Side-chain swaps in an antibody Fv modelled against a Maritalea host attachment protein

The target was a host attachment protein from Maritalea, or possibly one domain of it: MKSVSRRILVASSTMARFFDHLGVGKGLAEIEDKMIERDYLRAQDIQSDAAGRSFASHGDGSSAMEPKTDPTAKAQKDFATELAERLDVDATNKEFENLIIIAAPSMLGDIRNALSDGVKKKVEHELAKDLTHIPPSKIGKHLDDLLVV

The starting Fv, numbered sequentially along each chain, was: VH: DVQLQESGPSLVKPSQTLSLTCSVTGDSVTNYGWSWIRKFPGNRLEYMGFVLRSGTTSYNPSLKSRISITRDTSKNQYYLDLNSVTTEDTATYYCANWYGDYWGQGTLVTVSA VL: DIVLTQSPATLSVTPGNSVSLSCRASQSVANLFHWYQQKSHESPRLLIKYATTRASGIPSRFSGSGSGTDFTLSINSVETEDFGMYFCQQDLDDPYTFGGGTKLEIK

The predicted pose of the binder on its target:
């Protein structure tokens, strides 16, 4: 099992991408088989609507008006919990020594709240940005003040 | 089980540098980001700045070039330096971890001639 | 800077009654928002983290709600040990800021 110095999580409310920074000036290597995407719509419900009615509320982002039982807010918290659990497993398996978390503000808060103490001690830096749709080379530019990508 | 203790002068003259130490016990200083917060007379709190595990610092613009936060892993301590103090810097100074779970007891620093 | 405005400045209550404290942010802070309690001669104590989650060891009579710009701390059946200062804090954007505080005092 190879340990890397730094793992990078890039997340939104529906998507998570993982990268390793393998060394100074070596760039970011995406771990494509760890990528996760969640769809909040049920496929059978969408296909049964012949009128083309849309129930898509995927782009809910962190809203100041969220009620306490908002299904989208619950889905985001559940996803954040899932990501925190995967990080805990990977940290327990000694896959990385340090962690950077990059996520939109509400998702960052939900992830931070869900982290185990062991993973919290590995968090090196955080960015409150949604970079899930950005190519790896451009993600590195957002980290220039922190590390040599 | 993590404990923080502030130490340093209780009285500083105007124009001098205020230097405070936070001693960390129960865990390594390398396991957390660290903050300095102060409480003015009249119960106003100010977040002065922090240092993350990466070494990245963030300082309140109101303190700009006057503030420095540094760490010493061999002593398990982190520090506040505040230059060119005035009587307006009279406050109780707290060290805390970046997440806000652990706080020191606080130390009153008075700036007067 | 993100300004946090707390109201009321002082809240007088008879023990056993319930109260709510308000904090408004000048712009959205999502859920990167926390409540602290500070009793006389003590350090601030984290009460509620991420708008709604009680910190470890905090009694269930404390609860938080809200997101974005409007936040509420509720204390059901106030006890004598609850009197003191309450501060809100955001950690979305630098510099991190606190509200001006609400003093909870015995009526």
């Amino acid at each position: 099992m190879k340990s890397v110095s730094r793992r990078i999580l890039v997340a939104s409310s529906t998507m998570a991408r993982f990268f390793d920074h393998l060394g100074v000036g070596k760039g970011l290597a995406e771990i494509e088989d760890k990528m996760i995407e969640r769809d909040y719509l049920r496929a059978q419900d969408i296909q049964s609507d012949a009128a083309g009615r849309s129930f898509a509320s995927h782009g809910d982002g962190s809203s100041a008006m969220e009620p306490k039982t908002d299904p989208t807010a619950k889905a985001q918290k559940d996803f954040a919990t899932e990501l925190a659990e995967r990080l805990d497993v990977d940290a327990t398996n000694k896959e990385f020594e340090n962690l950077i978390i990059i996520a939109a503000p509400s998702m960052l808060g939900d992830i931070r709240n869900a982290l185990s103490d062991g993973v919290k001690k590995k968090v090196e830096h955080e960015l409150a940005k949604d970079l899930t749709h950005i190519p790896p080379s451009k993600i590195g530019k957002h980290l220039d003040d922190l590390l040599v990508v | 089980d993590v404990q923080l203790q502030e130490s340093g002068p209780s009285l500083v003259k105007p124009s001098q540098t205020l230097s405070l130490t936070c001693s960390v016990t129960g865990d390594s200083v390398t396991n957390y980001g660290w903050s300095w917060i102060r409480k003015f007379p009249g119960n106003r709190l100010e977040y002065m700045g922090f240092v993350l595990r990466s070494g990245t610092t963030s300082y309140n613009p109101s303190l700009k070039s006057r503030i420095s936060i540094t760490r010493d892993t061999s002593k398990n301590q982190y520090y506040l330096d505040l230059n060119s103090v005035t009587t307006e810097d009279t406050a109780t100074y707290y060290c805390a971890n970046w997440y806000g779970d652990y706080w020191g007891q606080g130390t009153l620093v008075t700036v007067s001639a | 800077d993100i300004v946090l405005t707390q109201s009321p400045a002082t809240l007088s209550v008879t023990p056993g009654n319930s109260v709510s404290l308000s904090c408004r942010a000048s712009q959205s802070v999502a859920n990167l928002f926390h409540w602290y309690q500070q009793k006389s001669h003590e350090s601030p104590r984290l009460l509620i983290k991420y708008a709604t989650t009680r910190a470890s060891g905090i009694p269930s009579r404390f609860s938080g709600s809200g997101s974005g710009t409007d936040f509420t701390l509720s204390i059901n059946s106030v006890e004598t040990e609850d009197f003191g200062m309450y501060f809100c804090q955001q950690d979305l954007d630098d510099p991190y800021t606190f509200g001006g505080g609400t003093k909870l005092e015995i009526k």

All structures and effects were computed, with outcomes judged from interface scores and none measured by experiment.

The first variant, VH W98Y in CDR-H3, ranked far below the starting design. Trp98 had rested against Glu126 on a target strand, whereas the tyrosine variant could not be placed reliably on the target. The broad indole may have supplied a surface that the smaller, more polar phenol could not.

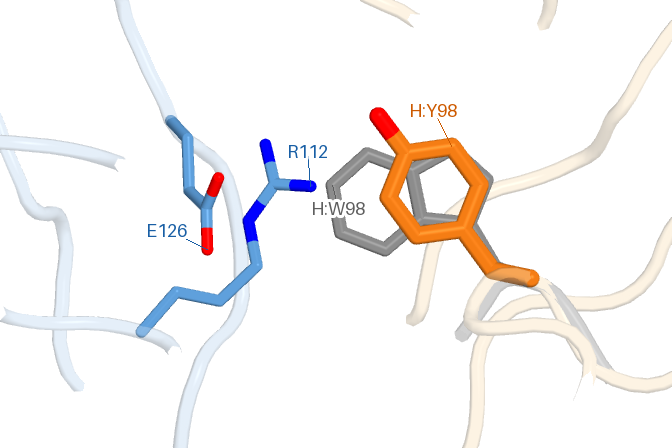
VH W98Y laid onto the earlier pose near target Arg112 and Glu126, with the old side chain in gray, the new one in orange and target residues in blue. The close-ups each come from a single predicted structure, whose polar contacts are dashed; the text counts only contacts that most of the models share.

VH S54Q in CDR-H2 was predicted to bind much worse. Ser54 had lain against Glu124 in a target loop. Glutamine kept that contact and added a hydrogen bond to target Asn98, but the pose shifted, suggesting that the longer side chain fitted only at a cost to the wider interface.

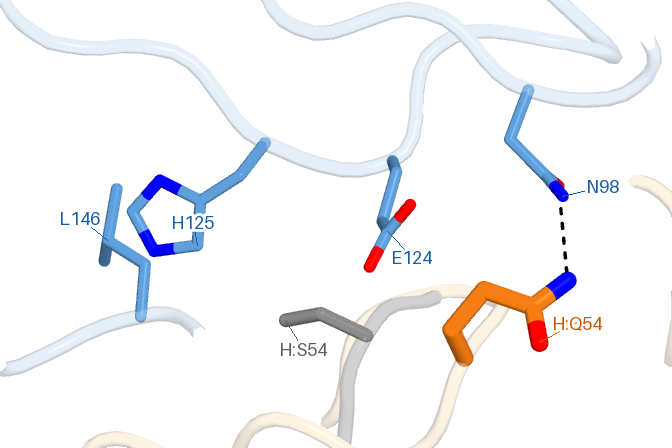
VH S54Q with target Asn98, Glu124, His125 and Leu146.

With VL Y50K in CDR-L2, the modelled interface deteriorated sharply. Tyr50 had covered Gly109, Arg112 and Asn113 on a target helix, and no dependable binding mode emerged with lysine. The swap replaced a flat ring with a flexible, positive chain, probably a poor neighbour for that arginine.

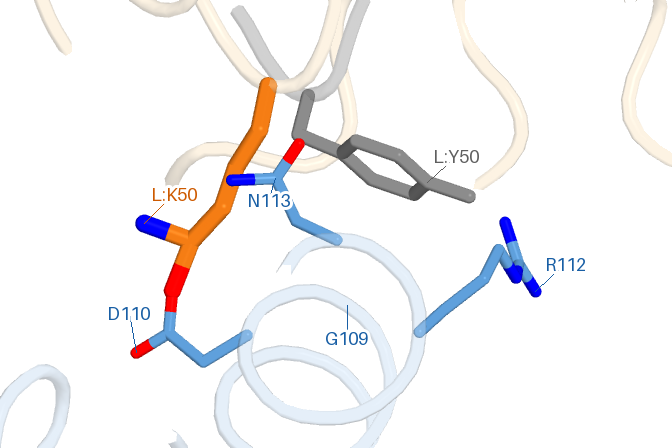
VL Y50K with target Gly109, Asp110, Arg112 and Asn113.

VL D91L in CDR-L3 was far inferior by the score. Asp91 had formed a salt bridge with target Arg112, and the leucine variant's position was uncertain. Leucine is similarly branched but uncharged, so the arginine was presumably left without its counter-charge.

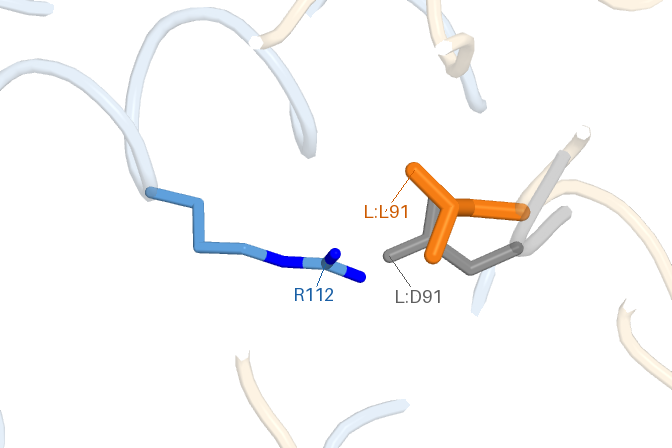
VL D91L laid onto the earlier pose beside target Arg112.

VL A30G in CDR-L1 ranked lower. Ala30 had sat against target Pro105 and Ser106, while glycine only grazed Ser106. The adjacent VL Asn31 also lost its contact with Ser106, including a hydrogen bond to the backbone. The alanine methyl thus appeared both to fill space and to steady the loop.

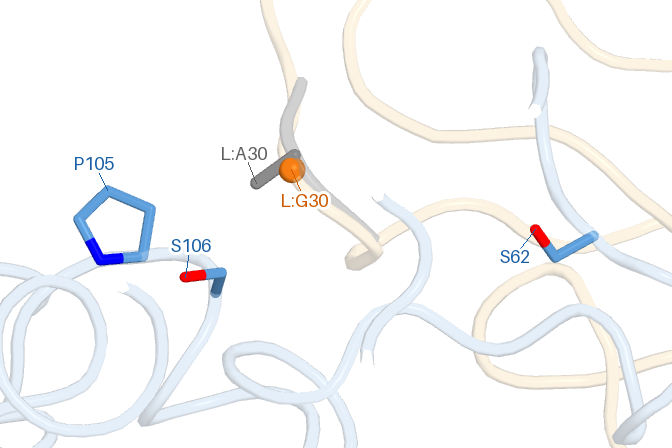
VL A30G with target Ser62, Pro105 and Ser106.

VH S54N was predicted to diminish binding greatly. The serine had touched target Glu124, but with asparagine the model found no convincing arrangement. Both amides tried here had fared badly, which pointed to limited room, although no specific clash was established.

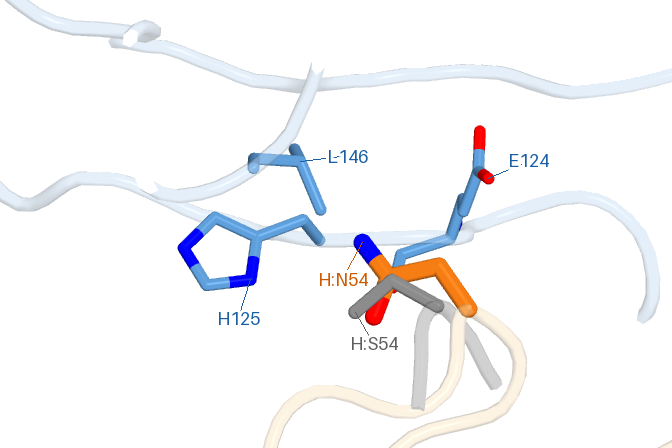
VH S54N laid onto the earlier pose near target Glu124, His125 and Leu146.

The CDR-H2 swap VH R53E ranked much lower. Arg53 had hydrogen-bonded to target Asn98 and to the backbone of Lys121, Lys122 and Val123, while lying along both lysines. The glutamate variant had no well-defined placement. An acid might seem suited to nearby lysines, but the arginine was probably donating bonds to backbone carbonyls, which a shorter carboxylate cannot do.

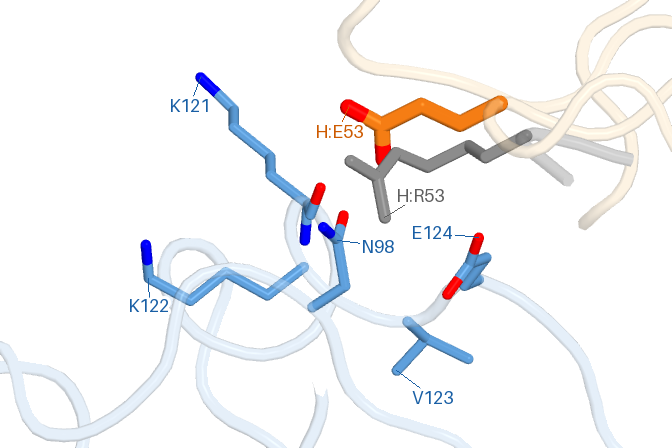
VH R53E laid onto the earlier pose with target Asn98 and Lys121 through Glu124.

VH Y99E in CDR-H3 was also predicted to bind far worse. Tyr99 had leaned on target Arg112 and Lys120, and with glutamate the docking became unreliable. These basic side chains have long aliphatic stems, and a ring covering them seemed more valuable than an opposite charge.

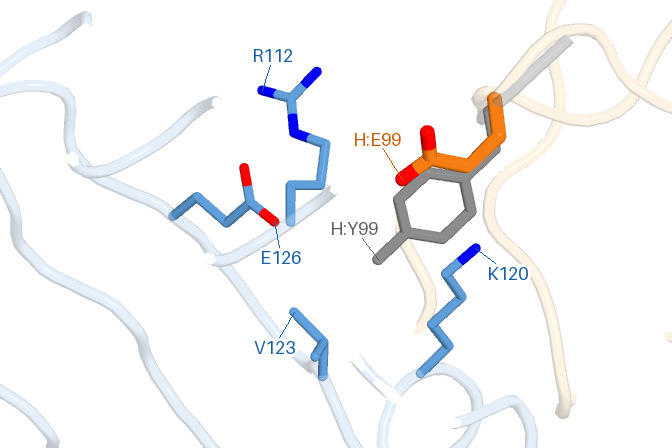
VH Y99E laid onto the earlier pose near target Arg112, Lys120, Val123 and Glu126.

For VL L92W in CDR-L3, the modelled interface deteriorated severely. Leu92 had made a nonpolar contact with target Pro105, whereas the tryptophan variant gave no trustworthy complex. The rigid indole may have been too bulky for this spot.

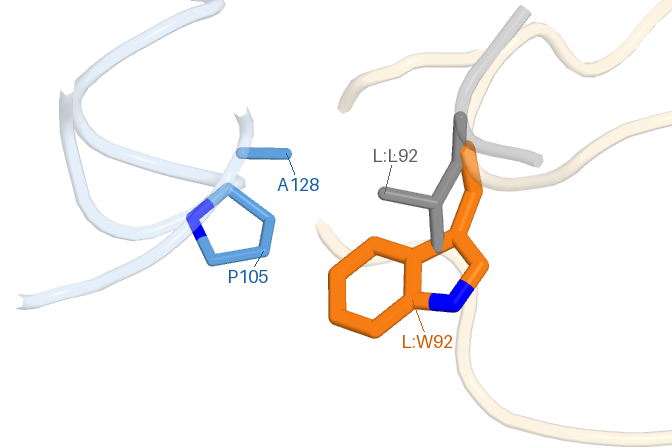
VL L92W with target Pro105 and Ala128.

VH L52R in CDR-H2 proved much inferior by the score. Leu52 had rested on His125 in a target strand, and the arginine variant could not be positioned with confidence. A flexible, charged side chain was probably a poor substitute for a hydrophobic surface against the imidazole.

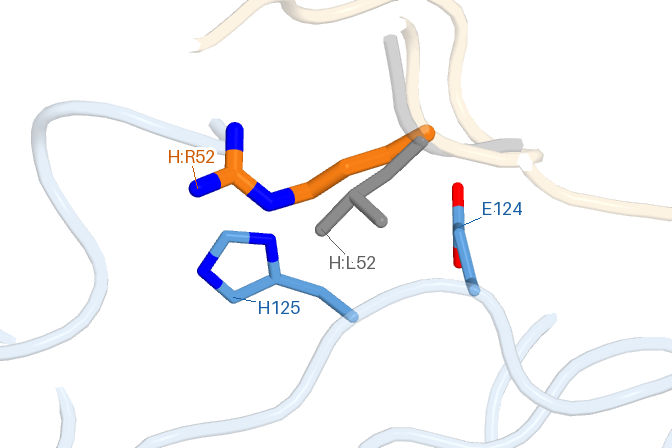
VH L52R laid onto the earlier pose near target Glu124 and His125.

VL L32R in CDR-L1 was predicted to diminish binding heavily. Leu32 had fitted against target Pro105 and Gly109, and arginine left the binding mode unresolved. The swap would have brought a positive charge onto a nonpolar patch close to target Arg112, a likely source of repulsion.

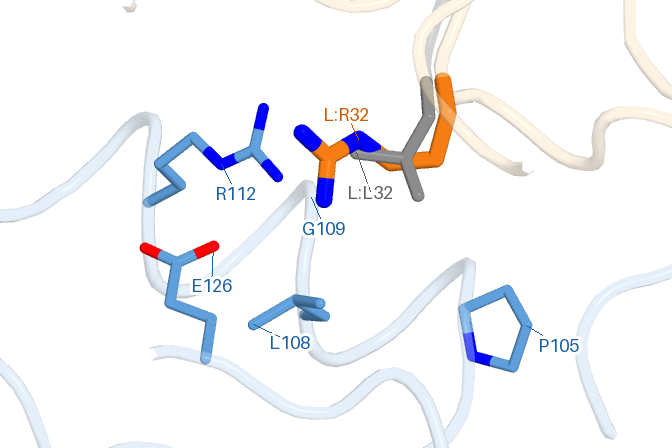
VL L32R laid onto the earlier pose with target Pro105, Leu108, Gly109, Arg112 and Glu126.

VH T56I in CDR-H2 ranked higher than the starting design. Thr56 had contacted target His125, and isoleucine kept that contact while reaching Leu146 on a target helix. Trading the hydroxyl for more hydrocarbon preserved the beta-branched shape and plausibly suited the leucine. This variant became the current lead.

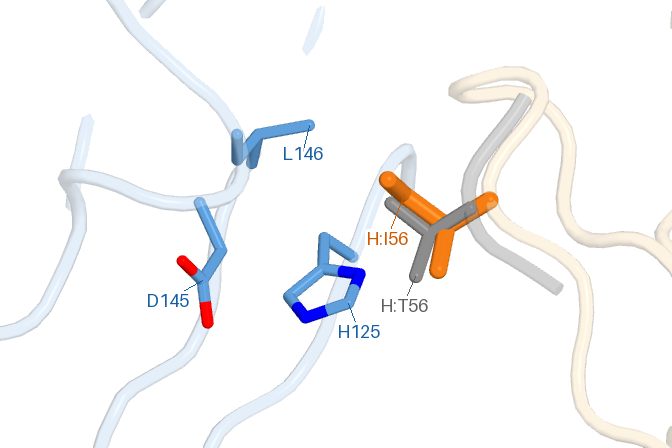
VH T56I with target His125, Asp145 and Leu146.

VH Y99W, added to the current lead, was predicted to boost binding. Like the tyrosine, tryptophan lay against target Arg112 and Lys120, and it extended to Val123 as well. Together with the glutamate result, this suggested that the site rewarded aromatic area. The swap was carried forward alongside VH T56I.

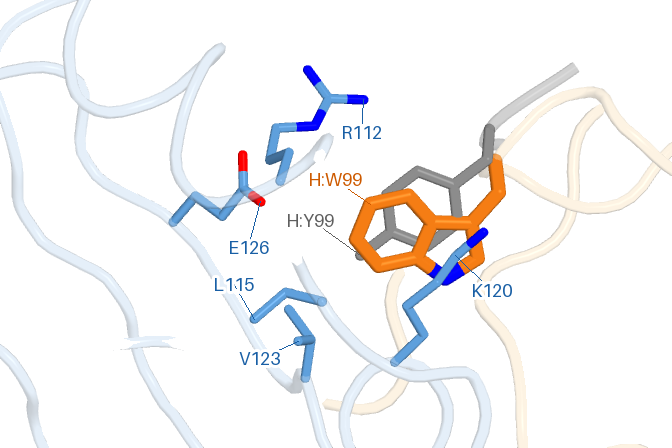
VH Y99W with target Arg112, Leu115, Lys120, Val123 and Glu126.

VH W98Y, tried again in this new background, ranked far below the current lead. Trp98 by then contacted target Arg112 as well as Glu126. With tyrosine, the Fv adopted a different pose in which this residue merely brushed target Lys74 and Asp78. The indole apparently helped hold the original orientation, even with another tryptophan next door.

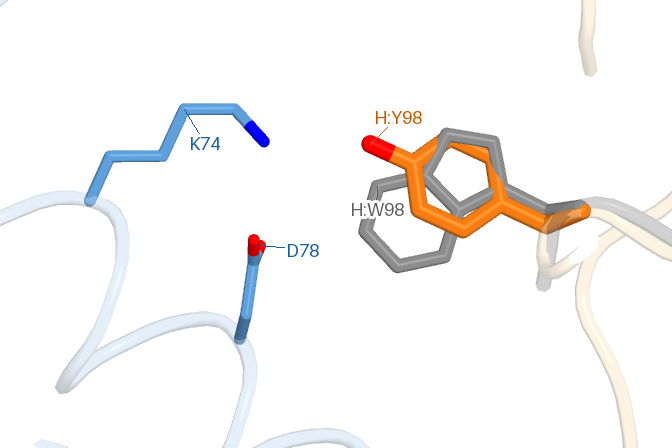
VH W98Y near target Lys74 and Asp78, with the earlier binder laid onto the new pose.

With VH L52W, the modelled interface improved over the current lead. Leucine had only rested against target His125, whereas tryptophan also hydrogen-bonded to it and spread onto Glu126. Unlike the arginine tried earlier, the indole offered a donor on a rigid, largely nonpolar surface, which probably explained the difference. The swap joined VH T56I and Y99W in the current lead.

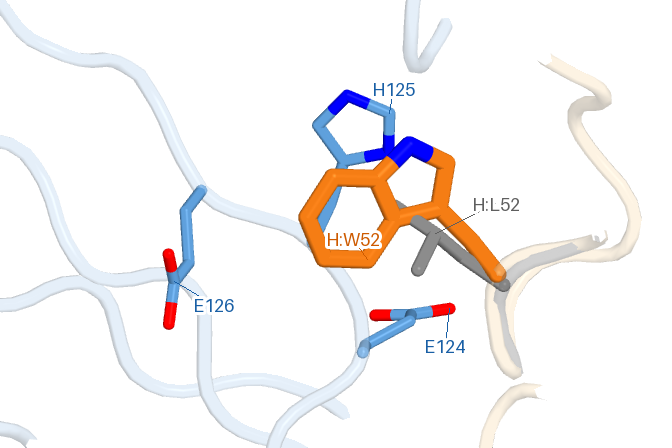
VH L52W with target Glu124, His125 and Glu126.

VL Y50R was predicted to bind much worse than the current lead. Arginine preserved the tyrosine's contacts with target Gly109, Arg112 and Asn113, but set a positive charge close to Arg112. Elsewhere, VH Tyr32 lost contact with target Lys121, VH Trp99 with Val123, and VL Leu32 with Gly109. As with lysine at this position, charge repulsion and loss of the ring were the likely causes, and the swap was not kept.

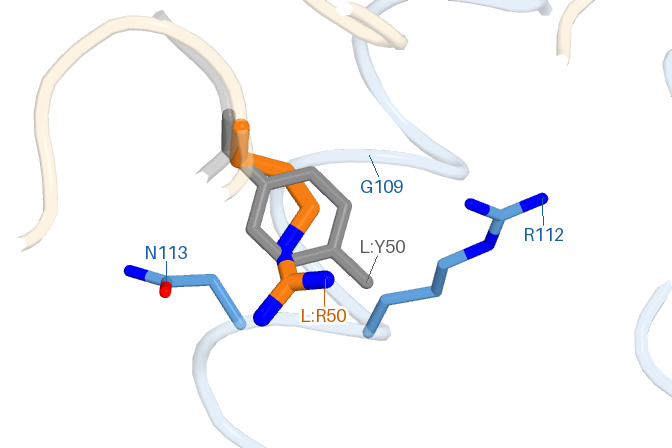
VL Y50R with target Gly109, Arg112 and Asn113.

The best design overall combined VH L52W, T56I and Y99W with an unchanged VL. It ranked far above the start, and its interface was predicted with confidence.

Its sequence was: VH: DVQLQESGPSLVKPSQTLSLTCSVTGDSVTNYGWSWIRKFPGNRLEYMGFVWRSGITSYNPSLKSRISITRDTSKNQYYLDLNSVTTEDTATYYCANWWGDYWGQGTLVTVSA VL: DIVLTQSPATLSVTPGNSVSLSCRASQSVANLFHWYQQKSHESPRLLIKYATTRASGIPSRFSGSGSGTDFTLSINSVETEDFGMYFCQQDLDDPYTFGGGTKLEIK

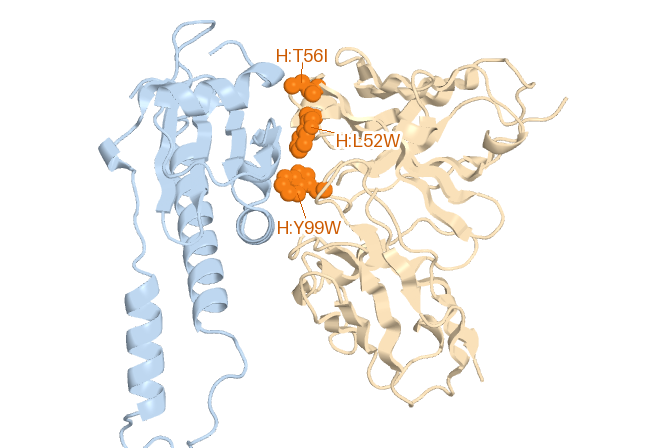
The whole final complex, with the target in pale blue, the binder in pale orange and the side chains changed from the start as orange spheres.

Taken together, the predictions favored aromatic and hydrophobic cover around a few specific polar contacts. On the target helix running from Pro105 to Asn113, Arg112 was central. It was best met by an acid at VL 91, tyrosine at VL 50 and tryptophans at VH 98 and 99, the latter also covering target Lys120 and Val123. The Pro105 end suited modest aliphatic side chains, namely VL Ala30, Leu32 and Leu92. Hydrogen bonds from VL Asn31 to target Asp110 and from VL Thr53 to target Asn113 persisted, as did a salt bridge from VH Asp27 to target Lys121, but these positions were not varied.

Along target Lys121 to Glu126, the models favored arginine at VH 53 for backbone hydrogen bonding and a small serine at VH 54, whose backbone bonded to that of Glu124 in the final design. They preferred tryptophan at VH 52 against target His125, and isoleucine at VH 56 to span His125 and Leu146.

The predictions argued against positive charge at VL 32, VL 50 or VH 52, against removing the VL 91 acid, and against acids at VH 53 or 99 despite the basic target residues nearby. They also disfavored trimming VL Ala30 or VH Trp98 and enlarging VH Ser54 or VL Leu92. Added bulk helped in the models where it kept the existing contacts and reached neighbouring target surface without displacing the Fv.